The target is an RNA-binding S4 domain-containing protein from Campylobacterales.

Target sequence: MRLDNYLVANSHAKSRTKAQELIKASFISVNGKVITKSSFILKEGDETEIKEHKAYVSRSAHKLDLFLDELQLDLKGLIALDIGASTGGFTEVLLQSDVREVSSVDVGYAQLHKSIREDKRVTSYESCDIRDFKSIKEFDIVVSDVSFISLLNILDDIDRLASSAIILLFKPQFEVGREAKRDKYGVVTDKKAIQKAMLRFEDATKLKGWRLVKKSPSKLTGKEGNLEYCYFFKK

Starting nanobody, numbered sequentially along the chain: EVQLVESGGGLVQPGRSLTLSCAASGFTVSDIVMGWYRQAPGKQRELVAAIYYGDIYYADSVKGRFTISRDNAKNSIYLQMNSLRPEDTALYYCAANDLVAAEYYWGQGTQVTVSS

In silico complex, binder last:
């Protein structure tokens, strides 16, 4: 039986698509070996092991959750800002990491999942562009999973709001120039353009005095299959 | 000079459909983040839908009812609005976000009123 079908049949995933996401994110081992191929064929007697994962309101939550595991950061008691919160995937991860409070900013209205909006530690700023967001306090940690905007366009706003830790998703499709090669779905295929955009972004953060601590590929792609990169900076 | 001209607004009954159009000049819609925003009386402007190459966003309040599309030959974007509700009543704006220039451009808006 295919591994992805096995996960659905045994209620470890709600759909084959969700099963494939778990497999690609390295949550599944067979006979002690991590398997990242969804079409892997299980044989009779094979032992499957599923790394414990949380059901989040959004798949994007896994991007932050997995990256925090790499970083081994202690977020307990921190004051957090989630830029581009959407349904609240990143906010949910922050809450589960025992932050003291989260401000969730998004340009959309009523996007934040009810369970997250009703958490006493969360303050939601809806219909709010981060560039217009005003706060008299700084945030110990700022996280962002924004789409449809370049990180360079909000870098000044991140800098004025963050006091220490900054975690950003770099999404090449919103950072490369018009000449970069893309496939018919808009996925950036131009590796040189990606490298150039990453260097431009890294240089801009250096000019802000941010120290790059960790950069790694996200284990989850964007919705259309774009590769994304997780960045951790200290101010 | 960049111009965005919306059209297609009007008064419609709940449950009906309406198509908004936005004709652009001064840039190519295929190369720019294009979007629809709306503003109801006494409320803040909110993003309804956006399109950039193959990436599409919809606000949860309109997902499954509204469809954004792009016609590169006419240098235009559209918003097909199905199953309209009174709460969809708003002034609808076409917007362009030039990621390279870091500039936003706005149309003057077209009114949509959903009332029985």
């Amino acid at each position: 039986m295919r591994l992805d079908n096995y996960l659905v049949a045994n209620s470890h995933a709600k759909s084959r698509t969700k099963a494939q996401e778990l497999i690609k994110a390295s949550f599944i081992s067979v006979n002690g070996k991590v398997i990242t191929k969804s079409s892997f064929i299980l044989k009779e007697g094979d032992e499957t092991e599923i790394k414990e994962h949380k059901a989040y309101v959004s798949r994007s939550a896994h991007k932050l959750d997995l990256f925090l595991d790499e970083l081994q950061l202690d977020l307990k008691g921190l004051i957090a800002l989630d830029i581009g919160a959407s349904t609240g995937g990143f906010t949910e991860v922050l809450l589960q990491s025992d932050v003291r409070e989260v401000s969730s900013v998004d340009v959309g209205y009523a996007q934040l999942h009810k369970s997250i909006r009703e958490d006493k530690r969360v303050t939601s700023y809806e219909s709010c562009d981060i560039r217009d967001f005003k706060s008299i306090k700084e945030f110990d940690i700022v996280v962002s999973d924004v789409s449809f905007i370049s990180l360079l366009n909000i870098l000044d706003d991140i800098d004025r709001l963050a006091s220490s830790a900054i975690i950003l998703l770099f999404k090449p499709q919103f950072e490369v120039g018009r000449e970069a090669k893309r496939d018919k779905y808009g996925v950036v295929t131009d590796k040189k353009a990606i490298q150039k955009a990453m260097l431009r972004f890294e240089d801009a953060t250096k000019l802000k005095g941010w120290r790059l601590v960790k950069k790694s590929p996200s284990k989850l792609t964007g919705k259309e299959g774009n590769l994304e990169y997780c960045y951790f900076f200290k101010k | 000079e960049v111009q965005l001209v919306e059209s297609g607004g009007g008064l419609v009954q709940p449950g009906r459909s309406l198509t908004l159009s936005c004709a652009a000049s001064g840039f190519t819609v295929s190369d720019i983040v294009m979007g629809w925003y709306r503003q109801a009386p006494g409320k803040q402007r909110e993003l309804v839908a956006a399109i950039y190459y193959g990436d599409i966003y919809y606000a949860d309040s309109v997902k499954g009812r509204f469809t954004i599309s792009r016609d590169n030959a006419k240098n235009s974007i559209y918003l097909q609005m199905n199953s309209l509700r009174p709460e969809d009543t708003a002034l609808y704006y076409c917007a362009a976000n030039d990621l390279v220039a870091a500039e936003y451009y706005w149309g003057q808006g077209t009114q949509v009123t959903v009332s029985s």

The structures and binding effects described here, however plausible, are computed rather than measured.

## Candidate 1

Would ordering N97L with A102Y give me a better binder than the starting template?

Prediction: No, a worse binder. In the template's CDR3, N97 hydrogen-bonds to the backbone of target F148, and A102 grazes target N153. The candidate has no reliable modelled pose. Leucine's side chain cannot make that hydrogen bond, but either swap could be responsible.

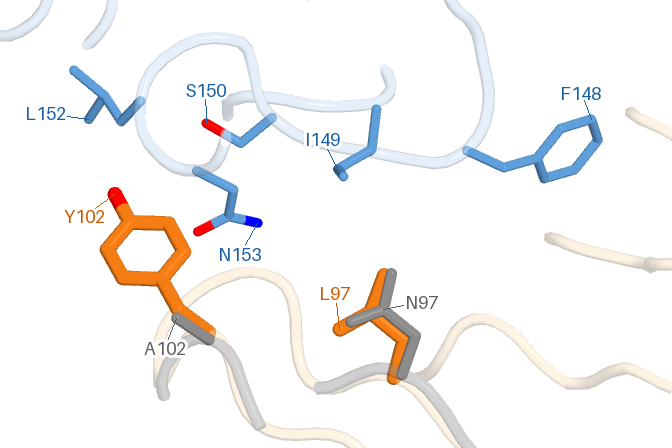
N97L and A102Y near target F148, L152 and N153, with old side chains gray, new ones orange and target residues blue. Throughout, dashed lines are the polar contacts of just the one model drawn; the text counts only contacts that most of the models share.

## Candidate 2

How does predicted affinity change with V33F?

Prediction: It falls. Binder V33, in CDR1, rests against target F148, and with phenylalanine no clear binding pose emerges. The larger ring may not fit where the compact valine does.

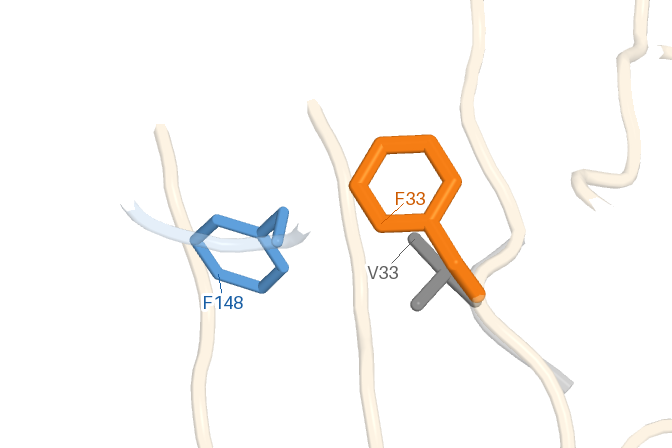
V33F overlaid on the template's pose, beside target F148.

## Candidate 3

Does D98T weaken the modelled interaction with the target?

Prediction: Yes, it weakens it. Binder D98, in CDR3, forms a salt bridge with target R178. The threonine version cannot be placed with confidence, plausibly because a neutral side chain gives up that charge pairing.

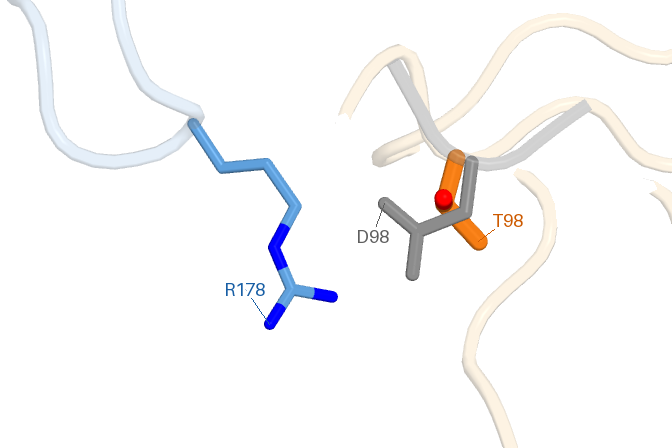
D98T beside target R178.

## Candidate 4

Would ordering I51F give me a better binder?

Prediction: No, a worse one. Binder I51, in CDR2, only brushes target F148, yet the swap leaves the pose uncertain. So faint a contact does not explain the loss.

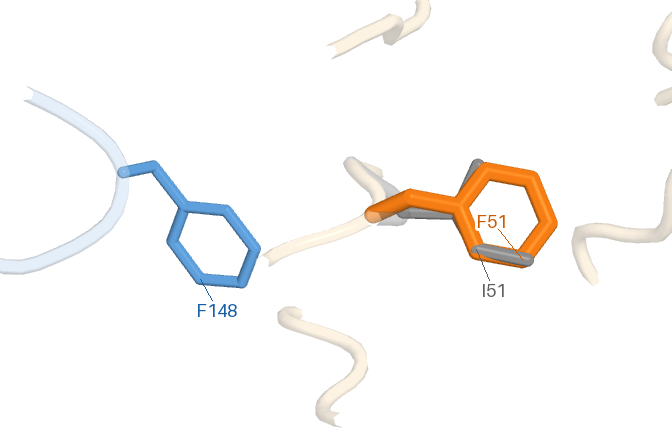
I51F overlaid on the template's pose, near target F148.

## Candidate 5

What happens to predicted affinity with Y57L?

Prediction: It falls. Binder Y57, in CDR2, lies against target F148 and hydrogen-bonds to target Q111. Leucine has neither the aromatic ring nor the hydroxyl, which may be why no dependable pose emerges.

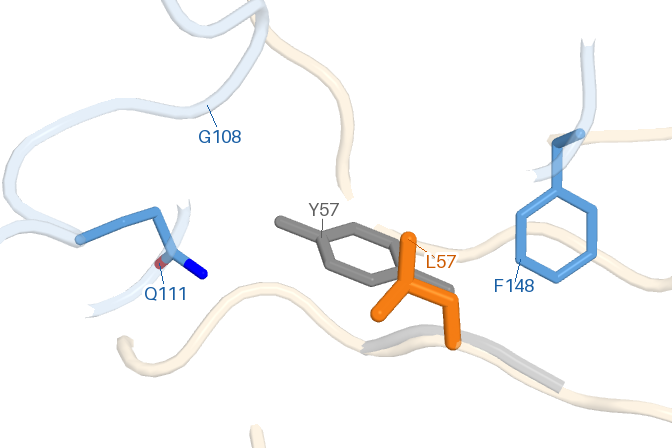
Y57L overlaid on the template's pose, with target G108, Q111 and F148.

## Candidate 6

Does V33D weaken the modelled interaction?

Prediction: Yes, it does. The pose becomes uncertain once binder V33 no longer offers a nonpolar surface to target F148. Burying a charge against that ring is probably costly. Together with V33F, this suggests the position prefers something both small and hydrophobic.

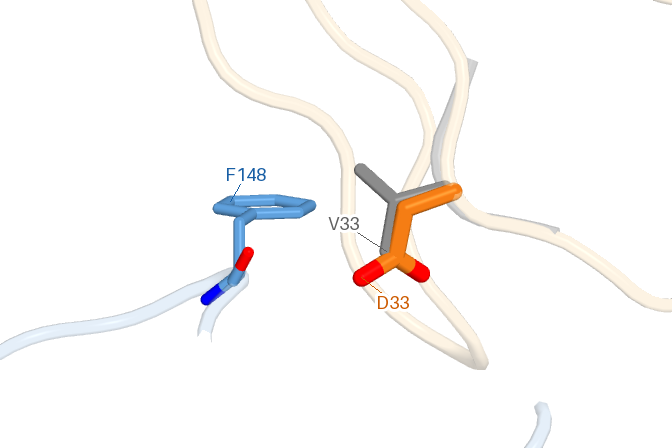
V33D overlaid on the template's pose, beside target F148.

## Candidate 7

Would ordering Y53F improve on the binder I have now?

Prediction: No, it gives a worse binder. Binder Y53, in CDR2, sits against target R182 and G186, while the candidate has no trustworthy pose. Only a hydroxyl is removed, and it has no evident hydrogen bond to the target, so the contacts leave the loss on this template unexplained.

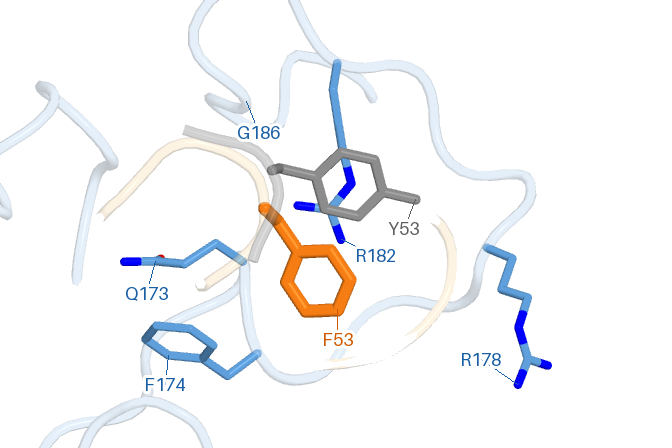
Y53F overlaid on the template's pose, near target R178, R182 and G186.

## Candidate 8

How does predicted affinity respond to V33Q, I56W and D98W together?

Prediction: It falls. In the template, V33 leans on target F148, CDR2's I56 skims the same ring, and D98 pairs with target R178. The candidate cannot be reliably positioned. Added polarity at 33, tryptophan bulk or the lost charge could each contribute.

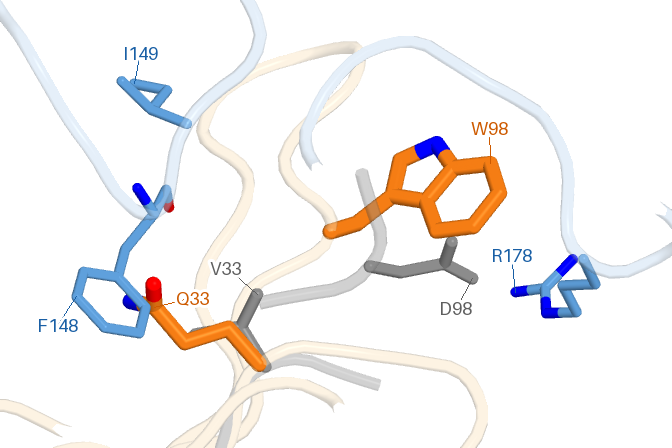
V33Q and D98W overlaid on the template's pose, with target F148, I149 and R178.

## Candidate 9

Does A102L weaken the modelled interaction?

Prediction: No, the interaction tightens. Binder A102 hardly reaches target N153, whereas leucine settles against target L152. Nearby, binder V100 gains a backbone hydrogen bond to target R200. The longer nonpolar side chain probably covers hydrophobic surface that alanine leaves open. This candidate replaces the starting design as the template.

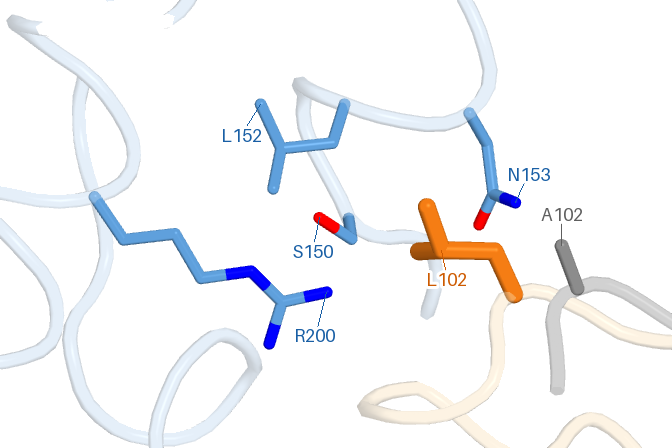
A102L with target S150, L152, N153 and R200.

## Candidate 10

Would ordering Y104F give me a better binder?

Prediction: Yes, a better binder. Binder Y104, in CDR3, makes only glancing contact with target R131 and I149, while phenylalanine nestles against both. Without a hydroxyl to keep solvated, the ring may sit more easily on the isoleucine and the arginine's carbon stem. The template takes on Y104F.

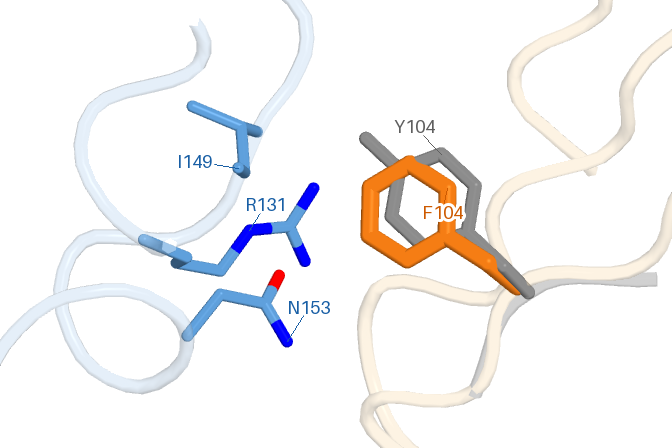
Y104F with target R131, I149 and N153.

## Candidate 11

What do D55E and A59S together do to predicted affinity?

Prediction: It rises. In CDR2, E55 keeps the aspartate's contacts with target F148 and F174 and also reaches target E224, though this brings like charges close. Binder S59 hydrogen-bonds to target Q111, which alanine only grazes. The added contacts may outweigh the repulsion, but neither swap is tested alone. Both enter the template.

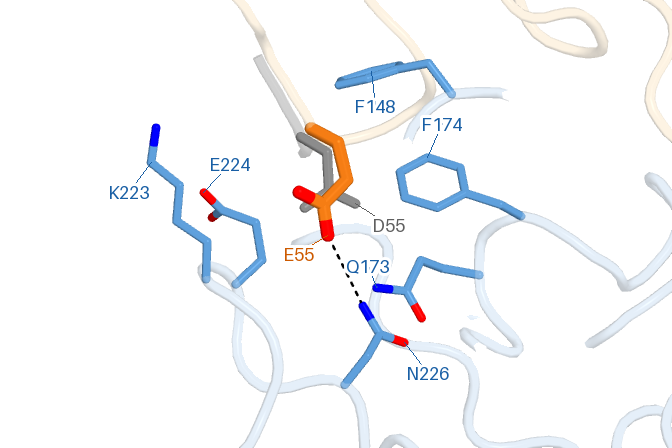
D55E with target F148, F174, E224 and N226.

## Candidate 12

Does L102W weaken the modelled interaction?

Prediction: Yes, it weakens it. Tryptophan touches target L152 and N153, as the template's leucine now does, but binder V100 loses its backbone hydrogen bond to target R200. Binder E55 gains a hydrogen bond to target Q173 and escapes the like charge of target E224, apparently without making up the difference. The bulky ring may shift CDR3. Leucine stays.

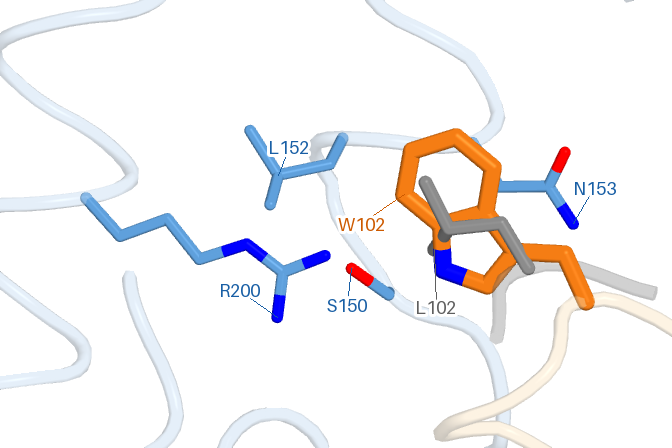
L102W with target L152, N153 and R200.

## Candidate 13

Would ordering A50W with E55K give me a better binder?

Prediction: No, a far worse one. Both CDR2 positions contact target F148 in the template, and E55 also meets target F174 and E224. Lysine might be expected to suit the acidic E224, yet no credible pose emerges. Tryptophan crowding F148 is a plausible cause, although the two swaps cannot be separated.

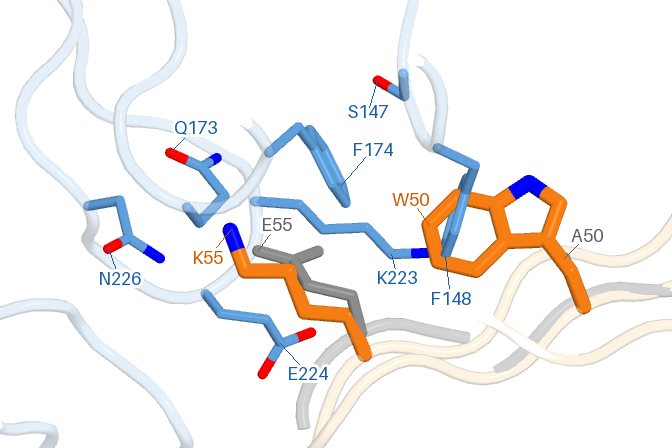
A50W and E55K overlaid on the template's pose, near target F148, F174 and E224.

## Candidate 14

How does predicted affinity change with I32L, Y53F and V100I?

Prediction: It rises. In CDR3, I100 keeps valine's backbone hydrogen bond to target R200 and adds contact with target G177. Binder F53 lies against target R178 and R182, where tyrosine meets R182 and G186. CDR1 position 32 has no consistent target contact before or after, and binder Y52 loses a hydrogen bond to target R182.

Y53F alone fares worse on the starting design, so either its effect depends on its surroundings or the other swaps offset it. All three join the template.

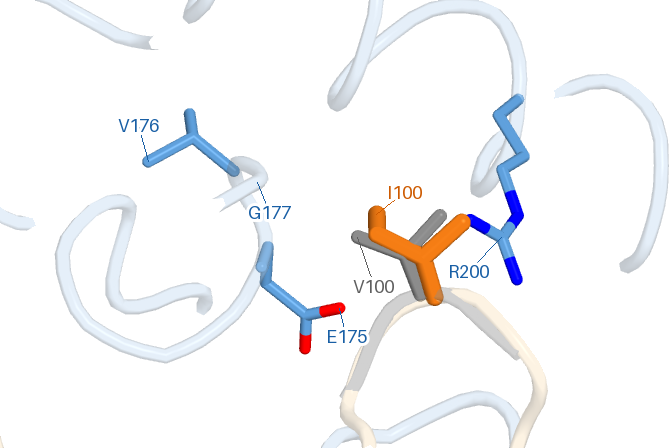
V100I with target E175, V176, G177 and R200.

## Candidate 15

Does N97P weaken the modelled interaction?

Prediction: Yes, severely. Proline cannot reproduce binder N97's hydrogen bond to the backbone of target F148, and its rigid ring may distort CDR3. No convincing pose remains, and the template keeps N97.

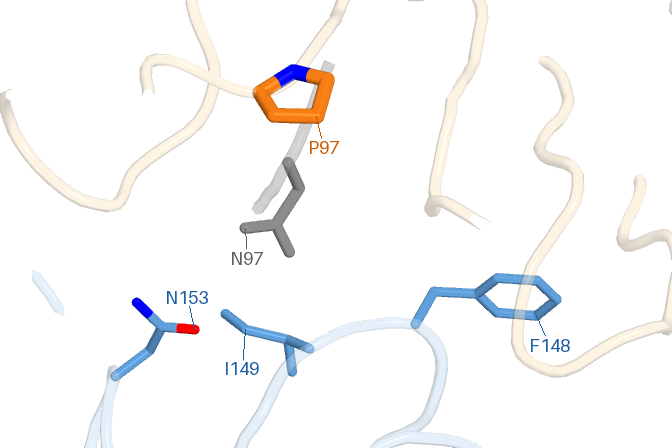
N97P overlaid on the template's pose, with target F148, I149 and N153.

## The resulting design

Candidate 14 is the best overall, with a confidently modelled interface and far better predicted binding than the start. It carries I32L, Y53F, D55E, A59S, V100I, A102L and Y104F.

Final sequence: EVQLVESGGGLVQPGRSLTLSCAASGFTVSDLVMGWYRQAPGKQRELVAAIYFGEIYYSDSVKGRFTISRDNAKNSIYLQMNSLRPEDTALYYCAANDLIALEFYWGQGTQVTVSS

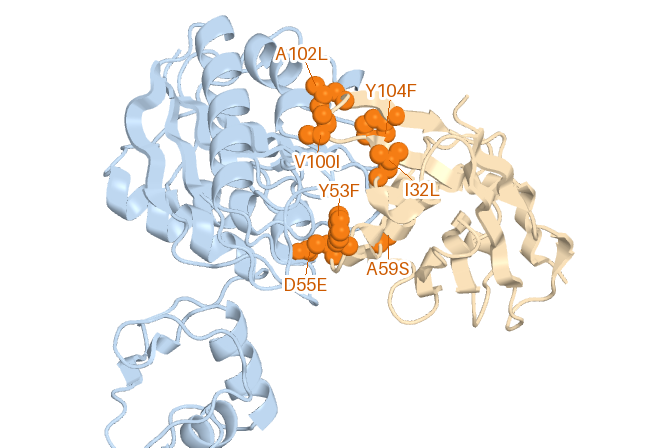
The final complex, with the target pale blue, the binder pale orange and side chains that differ from the start as orange spheres.

## What does this target want from a binder?

The predictions favor a close fit around target F148, built from small nonpolar binder residues V33 and A50 and aromatic Y52 and Y57, with N97 hydrogen-bonding to the target backbone. Binder Y52, E55 and L99 cover target F174.

In CDR3, they favor moderately sized hydrophobic side chains: leucine at 102 against target L152, and phenylalanine at 104 against target R131 and I149. These are the only gains traced to single swaps. Binder F53 and I100 add their contacts as part of a group.

The favored design also keeps polar partners. Binder Y57, S59 and D60 hydrogen-bond to target Q111, and framework L47 pairs backbones with target V107. An acidic binder residue meets target R178: D98 at the start, D31 in the final model.

The predictions argue against bulk or charge at binder position 33, phenylalanine at 51, leucine at 57, tryptophan at 102, and replacing N97 or D98. They also disfavor A50W combined with E55K, and Y53F alone on the starting design.